# Reading a minibinder's interface with a polyketide cyclase

The target is a bacterial polyketide cyclase, or possibly one domain of it: MEAILRDVPEDRILRLTRELPFTAEQLFAAFRDPETLAAWWGPSGFTNTFHEFDFQPGGYWRFVMHGPDGKNYQNDSRFLEITEPTEILFRHLSAPHFQTTIRYEPLEQGCRLDWQMAFDDAHTRDAVAKFAGDGLAQNVDRLTATLSARLPK

The site combines a helical stretch with neighbouring strands and loops. Against it sits a 65-residue minibinder: QLRPVSDLDAVLDVMLAISDANPGWSNRRVLRAVARWFAERGYSASGNLDFFMMFFYDEPDDDDR

In silico complex, binder last:
Amino acid sequence: MEAILRDVPEDRILRLTRELPFTAEQLFAAFRDPETLAAWWGPSGFTNTFHEFDFQPGGYWRFVMHGPDGKNYQNDSRFLEITEPTEILFRHLSAPHFQTTIRYEPLEQGCRLDWQMAFDDAHTRDAVAKFAGDGLAQNVDRLTATLSARLPK
Amino acid sequence: QLRPVSDLDAVLDVMLAISDANPGWSNRRVLRAVARWFAERGYSASGNLDFFMMFFYDEPDDDDR
Repeated sequence: MEAILRDVPEDRILRLTRELPFTAEQLFAAFRDPETLAAWWGPSGFTNTFHEFDFQPGGYWRFVMHGPDGKNYQNDSRFLEITEPTEILFRHLSAPHFQTTIRYEPLEQGCRLDWQMAFDDAHTRDAVAKFAGDGLAQNVDRLTATLSARLPK
Repeated sequence: QLRPVSDLDAVLDVMLAISDANPGWSNRRVLRAVARWFAERGYSASGNLDFFMMFFYDEPDDDDR
């Protein structure tokens, strides 16, 4: 139902790129597996309760984030495209509205993670840029820590 | 009994103005000040601020100072 944003102008995009010591398959699986995803999604100290996680194009991802201060935040997204193990695309349905694309590009050693947020307008992108700071990097750090703790080395 | 703010652009404008006026503040402190600014005027901005709070959990809570 939601249209996929394509050819989005750069003034509506925020992007994070990291080279990580995990395969594309490992990174993809960390999203596909709801128990693992719930462990790394969101800021440090947050936990997650998934009420719906239909991991396929058109499927809903509906969950509550539990903050360390005791506050609960309802979140709704819808998956738009999924190409295993290289790409996950979903739409954030609550405000602010945006489209997230996560790409996993295999490297000779490890994988390049490319996390893109595409916004409906530049004003919203600019506000998120000012306040997101290193926010996407912090979330990827949590992903890295979760995989490091759970995968054999 | 606060009324929800429906206008995201209004919340973003207040966020940017408060941030610009207080360059030494953490982002968490700015977001709390935005919530207070709207609450003093009878509005809840929580529906528009929750997304931003997720990215700044790691910043100190300036209220402890």

The target's helical stretch runs from His123 past Phe131 to Gly135. Its strands contribute Met65, Tyr73 and Phe98, and its loops Pro43, Phe46 and Pro96. All structures and binding changes here are computed predictions, not laboratory measurements.

Each variant is compared with the parent, the best design so far, and a mutation carries forward only where stated. Mutated residues belong to the binder, and the residues they touch to the target.

## Ser19→Ile

Ser19, on the binder's first helix, rests against Phe131. Isoleucine here is predicted to destabilize the complex. It keeps Phe131 and adds Lys130, so the contacts alone do not explain the setback.

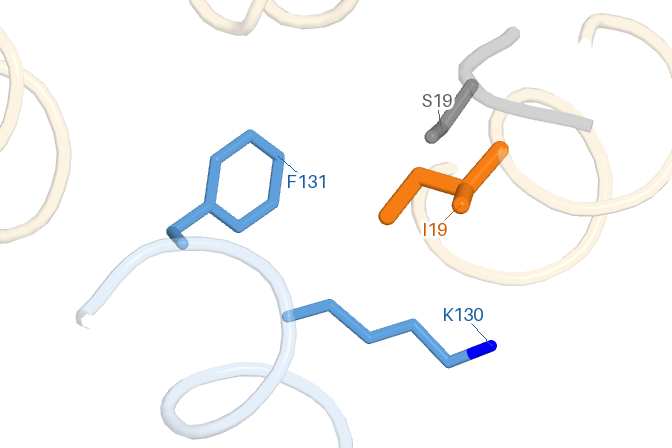
Ser19→Ile beside Lys130 and Phe131, with the old side chain gray, the new one orange and target residues blue. Here and below, any dashes link polar atoms that lie close in one sampled model; the description keeps to bonds found in a majority of the models.

## Met54→Gln

Met54, on the third helix, lies against Pro43 and Met65. In the model, glutamine appears inconsequential for binding. It touches Phe46, Met65 and Tyr73, suggesting that a flexible polar chain of similar length can stand in for methionine.

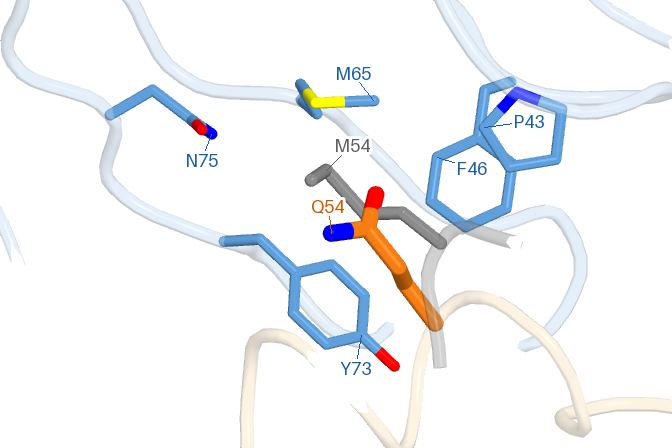
Met54→Gln among the target's Pro43, Phe46, Met65 and Tyr73.

## Tyr57→Phe

Tyr57, in a loop, contacts Pro43 and Phe46 and hydrogen-bonds to the Ser44 backbone. Little effect on affinity is expected from removing its hydroxyl. Phenylalanine settles against Phe46, Pro68 and Asp69, so the hydrogen bond seems dispensable, or is offset by the new packing.

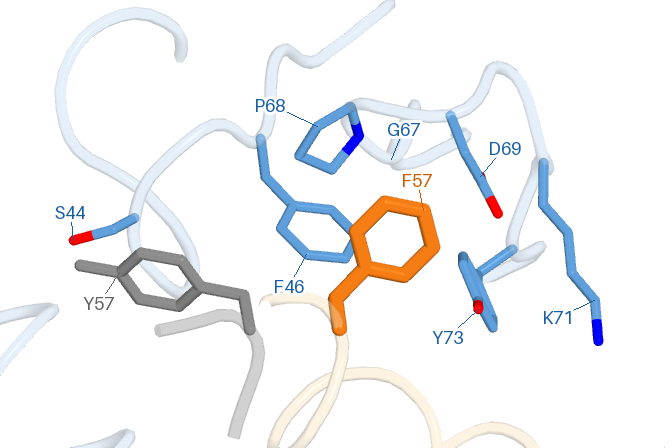
Tyr57→Phe near the target's Ser44, Phe46, Pro68 and Asp69.

## Leu16→Phe

Leu16, on the first helix, meets Lys130 and Phe131. Phenylalanine leaves the binder's predicted hold far tighter, and this variant becomes the parent.

The ring keeps both partners and extends to His123, Asp126 and Ala127. Its broad, flat face probably covers the target helix more fully than leucine can. Elsewhere on the binder, Asn27 gains a hydrogen bond to the Lys130 backbone, Asp50 a salt bridge to Lys71, and Phe52 a contact with Ala127. Each of those also appears in an earlier neutral variant, which points to the ring itself as the main cause.

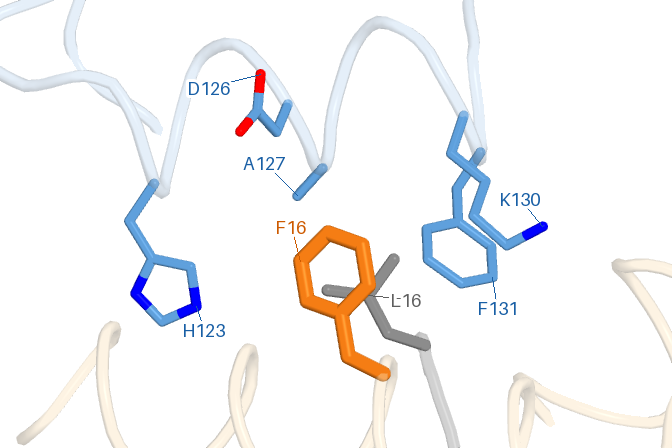
Leu16→Phe with the target's His123, Asp126, Ala127, Lys130 and Phe131.

## Phe55→Tyr

Phe55, on the third helix, sits against Pro43, Ala132 and Gly135. With tyrosine in place, predicted binding is maintained. The ring keeps the same neighbours, and the hydroxyl apparently adds little.

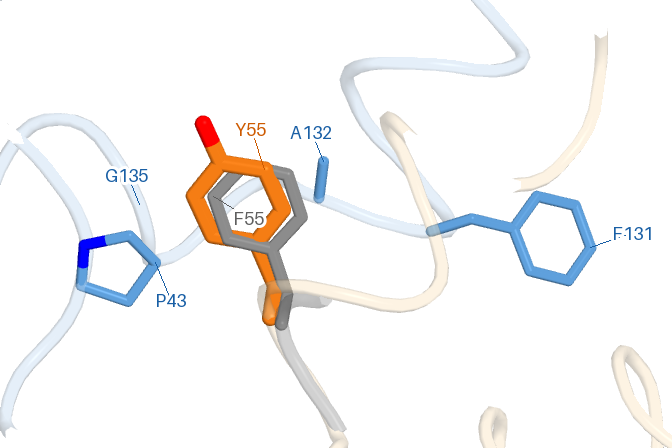
Phe55→Tyr beside the target's Pro43, Ala132 and Gly135.

## Asp9→Ser

Asp9, on the first helix, lies close to another negative charge, Asp121. The computed binding outlook for serine is neutral. It removes that pairing and only grazes His123, so any repulsion probably costs little.

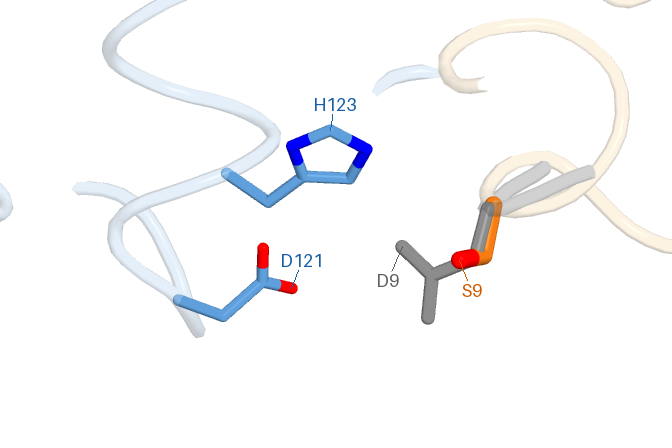
Asp9→Ser near the target's Asp121 and His123.

## Met15→Val

Met15 reaches from the first helix to Phe131. Valine is predicted to destabilize the complex. It still touches Phe131, but the binder's Phe16 loses Lys130 and Phe131, and its Ser19 loses Phe131 too. A short, β-branched side chain may shift how this helix seats, at its neighbours' expense.

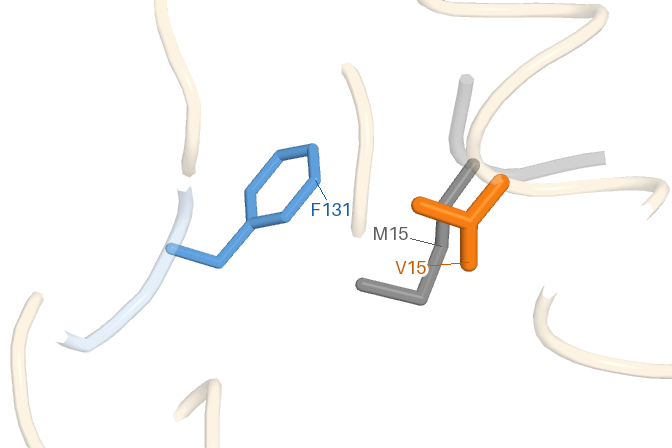
Met15→Val beside the target's Phe131.

## Phe56→Asn

Phe56, in the loop after the third helix, leans on Phe131. In the model, asparagine appears beneficial to binding, and it joins Phe16 in the new parent.

Asn56 hydrogen-bonds to the Phe131 backbone, while the binder's Leu31 comes into contact with that same residue. A small amide plausibly satisfies a main-chain polar group, as a phenyl ring cannot, and may also relieve crowding.

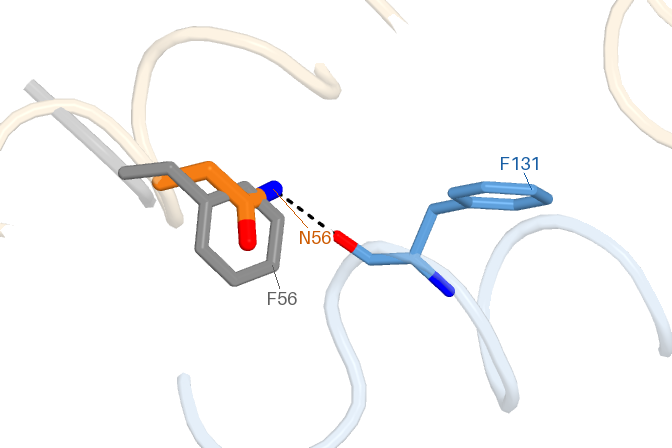
Phe56→Asn beside the target's Phe131.

## Phe55→Lys

In this parent, Phe55 still touches Pro43, Ala132 and Gly135. No real effect on affinity is expected from lysine. It retains only Ala132, the binder's Val30 and Leu31 leave Phe131, and its Asp50 loses the Lys71 salt bridge. These contacts seem to bear little load.

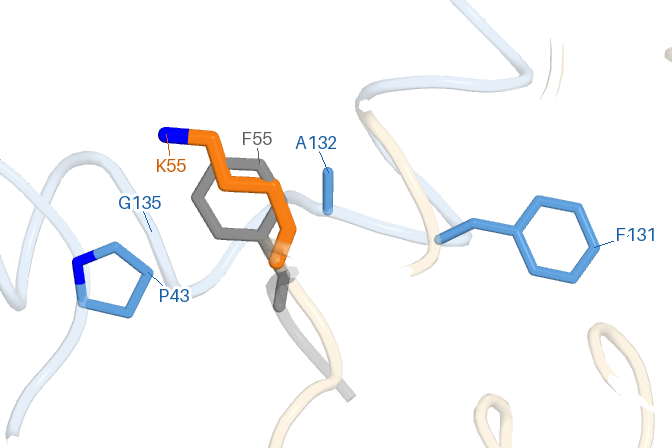
Phe55→Lys near the target's Pro43, Ala132 and Gly135.

## Phe51→Leu

Phe51, on the third helix, nestles among Pro96, Phe98 and Val128. Leucine leaves the modelled hold looser than the parent's. It reaches only Pro96, suggesting that a smaller side chain underfills this patch even when it is hydrophobic.

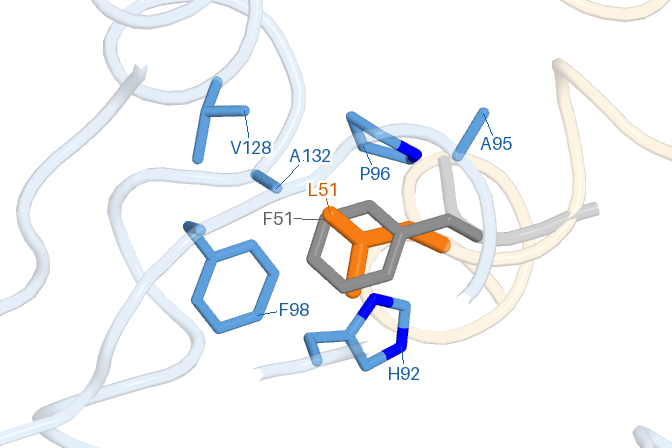
Phe51→Leu among the target's Pro96, Phe98 and Val128.

## Phe51→Gln

Here an amide replaces the ring lying against Pro96, Phe98 and Val128. With glutamine in place, predicted binding is reduced. It keeps Pro96 and hydrogen-bonds to Asn75 and the Gln74 backbone. Such bonds largely replace ones made with water, and probably cannot repay the lost hydrophobic burial.

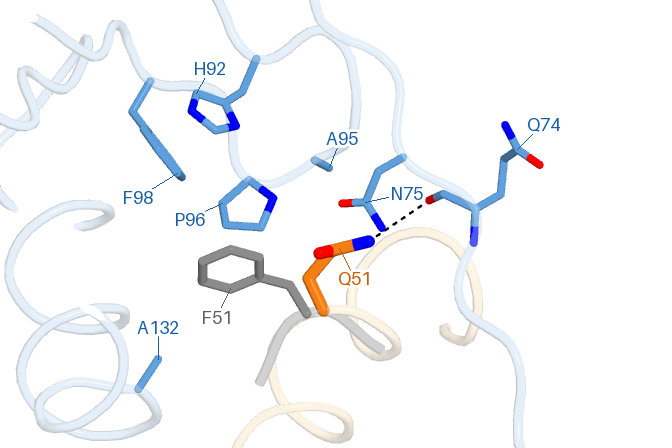
Phe51→Gln with the target's Gln74, Asn75, Pro96 and Phe98.

## Leu8→Ile

Leu8, early in the first helix, touches Pro96. The computed binding outlook for its isomer is neutral. Isoleucine keeps Pro96 and adds Ala95, so either aliphatic shape seems adequate.

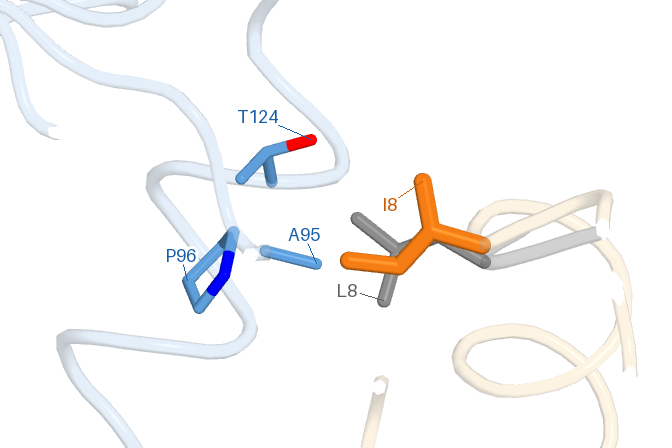
Leu8→Ile beside the target's Ala95 and Pro96.

## Leu31→Tyr

Leu31, on the second helix, contacts Phe131. Tyrosine is predicted to destabilize the complex. It keeps that contact and hydrogen-bonds to the Phe131 backbone, but the binder's Asn27 loses its bond to Lys130 and its Val30 parts from Phe131. The larger ring may crowd an already well-occupied spot.

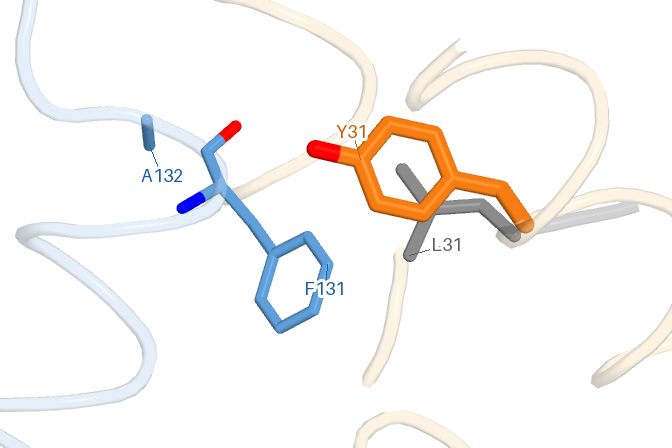
Leu31→Tyr beside the target's Phe131 and Ala132.

## Asp13→Asn

Asp13, on the first helix, only brushes His123 in this parent. Its neutral amide counterpart appears inconsequential for modelled binding. Asparagine's contact is just as faint, suggesting that the charge matters little.

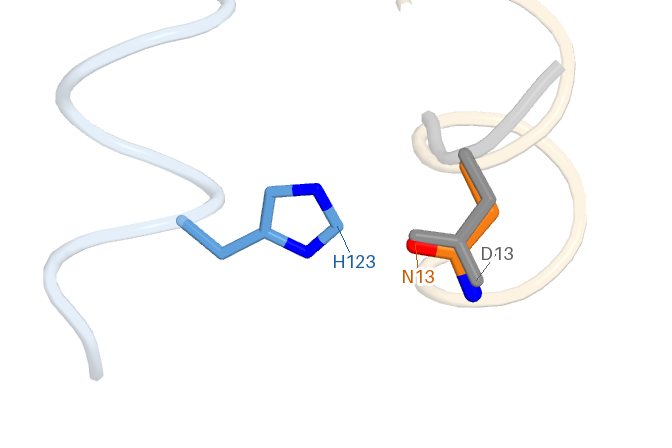
Asp13→Asn near the target's His123.

## Met54→Phe

Met54 now lies against Phe46, Met65 and Tyr73. The expected effect of phenylalanine on affinity is detrimental. The ring keeps those partners and adds Pro43, while the binder's Leu31 loses Phe131. The contacts offer no clear explanation, but since an earlier parent tolerates glutamine, a rigid, bulky ring may fit less comfortably than a flexible chain.

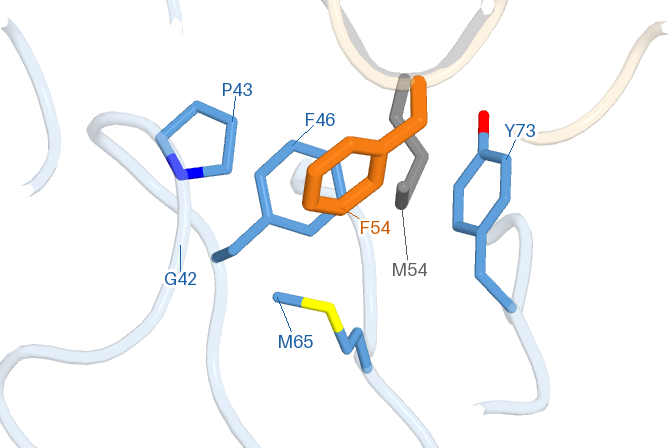
Met54→Phe among the target's Pro43, Phe46, Met65 and Tyr73.

## Phe55→Gln

This mutation puts an amide where Phe55 meets Pro43, Ala132 and Gly135. It leaves the predicted hold about as it was. Like lysine, glutamine keeps only Ala132, and the binder's Asp50 again loses its salt bridge. An aromatic ring seems unnecessary here.

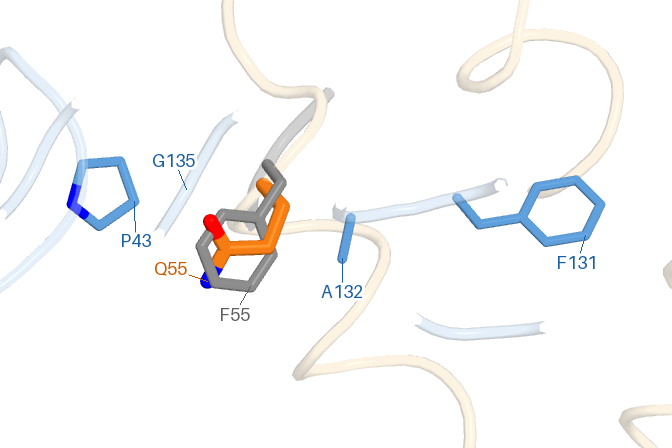
Phe55→Gln near the target's Pro43, Ala132 and Gly135.

## Asp13→His

Asp13, at the fringe of His123, is exchanged for a larger side chain. With histidine in place, binding is expected to be maintained. The imidazole makes fuller contact with His123, but perhaps too peripherally to matter.

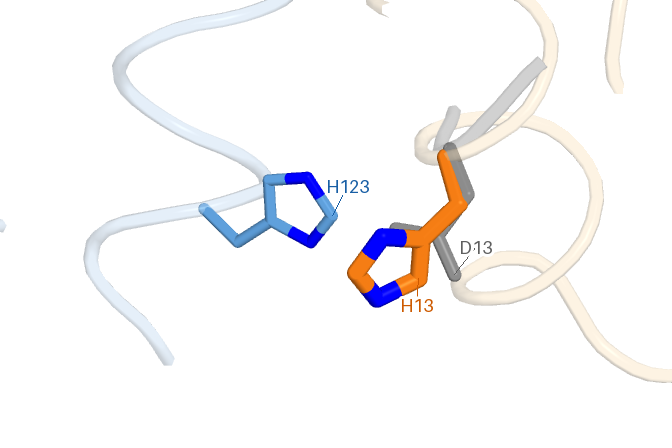
Asp13→His beside the target's His123.

## Asp50→Glu

Asp50, on the third helix, forms a salt bridge with Lys71 and rests on Tyr73. The computed binding outlook for glutamate is neutral. The longer acid keeps Tyr73 but drops the bridge, again suggesting that this ion pair contributes little.

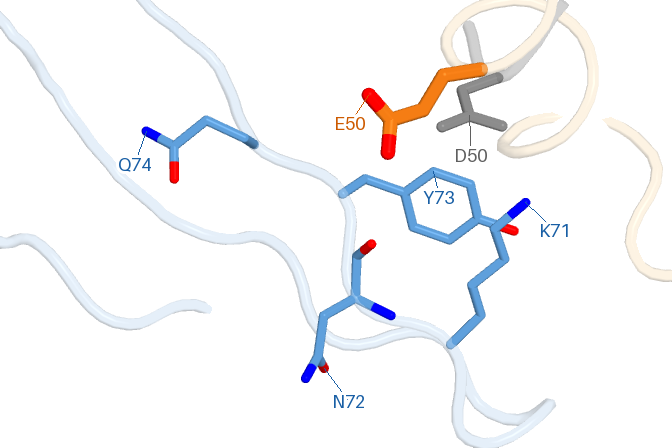
Asp50→Glu near the target's Lys71 and Tyr73.

## Phe51→Asp

An acid takes the place of Phe51, the partner of Pro96, Phe98 and Val128. The mutation is predicted to destabilize the complex. Aspartate retains only Pro96, so it probably suffers the same lost packing as leucine and glutamine, with a charge ill suited to nonpolar surroundings.

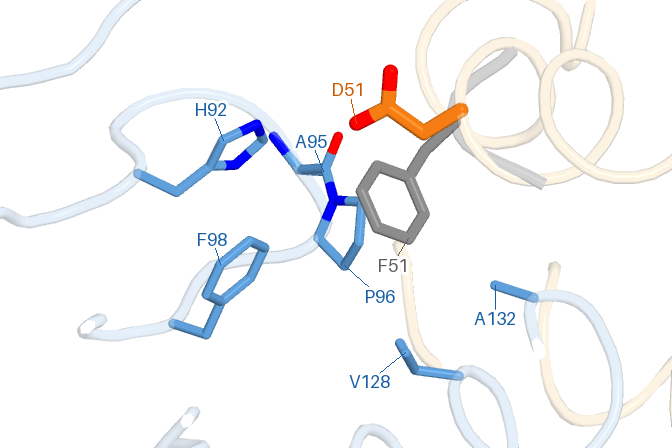
Phe51→Asp among the target's Pro96, Phe98 and Val128.

## What this target wants

The best design overall carries Leu16→Phe + Phe56→Asn and is predicted to bind far better than the start: QLRPVSDLDAVLDVMFAISDANPGWSNRRVLRAVARWFAERGYSASGNLDFFMMFNYDEPDDDDR

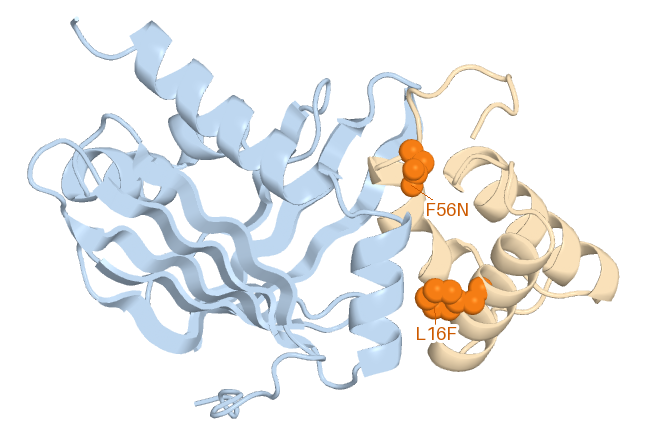
The whole final complex, with the target pale blue, the binder pale orange and the side chains from Leu16→Phe + Phe56→Asn as orange spheres.

The predictions favor an interface anchored by aromatic rings at binder positions 16 and 51. Phe16 lies along the target helix from His123 to Phe131, while Phe51 fills the target patch of Pro96, Phe98 and Val128. Around the target's Phe131, they favor a long methionine at binder position 15, a small serine at 19, leucine at 31 and a backbone-bonding asparagine at 56. Position 54 seems to suit a flexible, unbranched chain.

Binder positions 8, 9, 13, 50, 55 and 57 tolerate the substitutions tried. The predictions argue against smaller or polar residues at 51, β-branched replacements at 15 and 19, and aromatic bulk at 31 and 54. An added contact or hydrogen bond is no guarantee of better predicted binding, so each mutation is best judged alongside what its neighbours lose.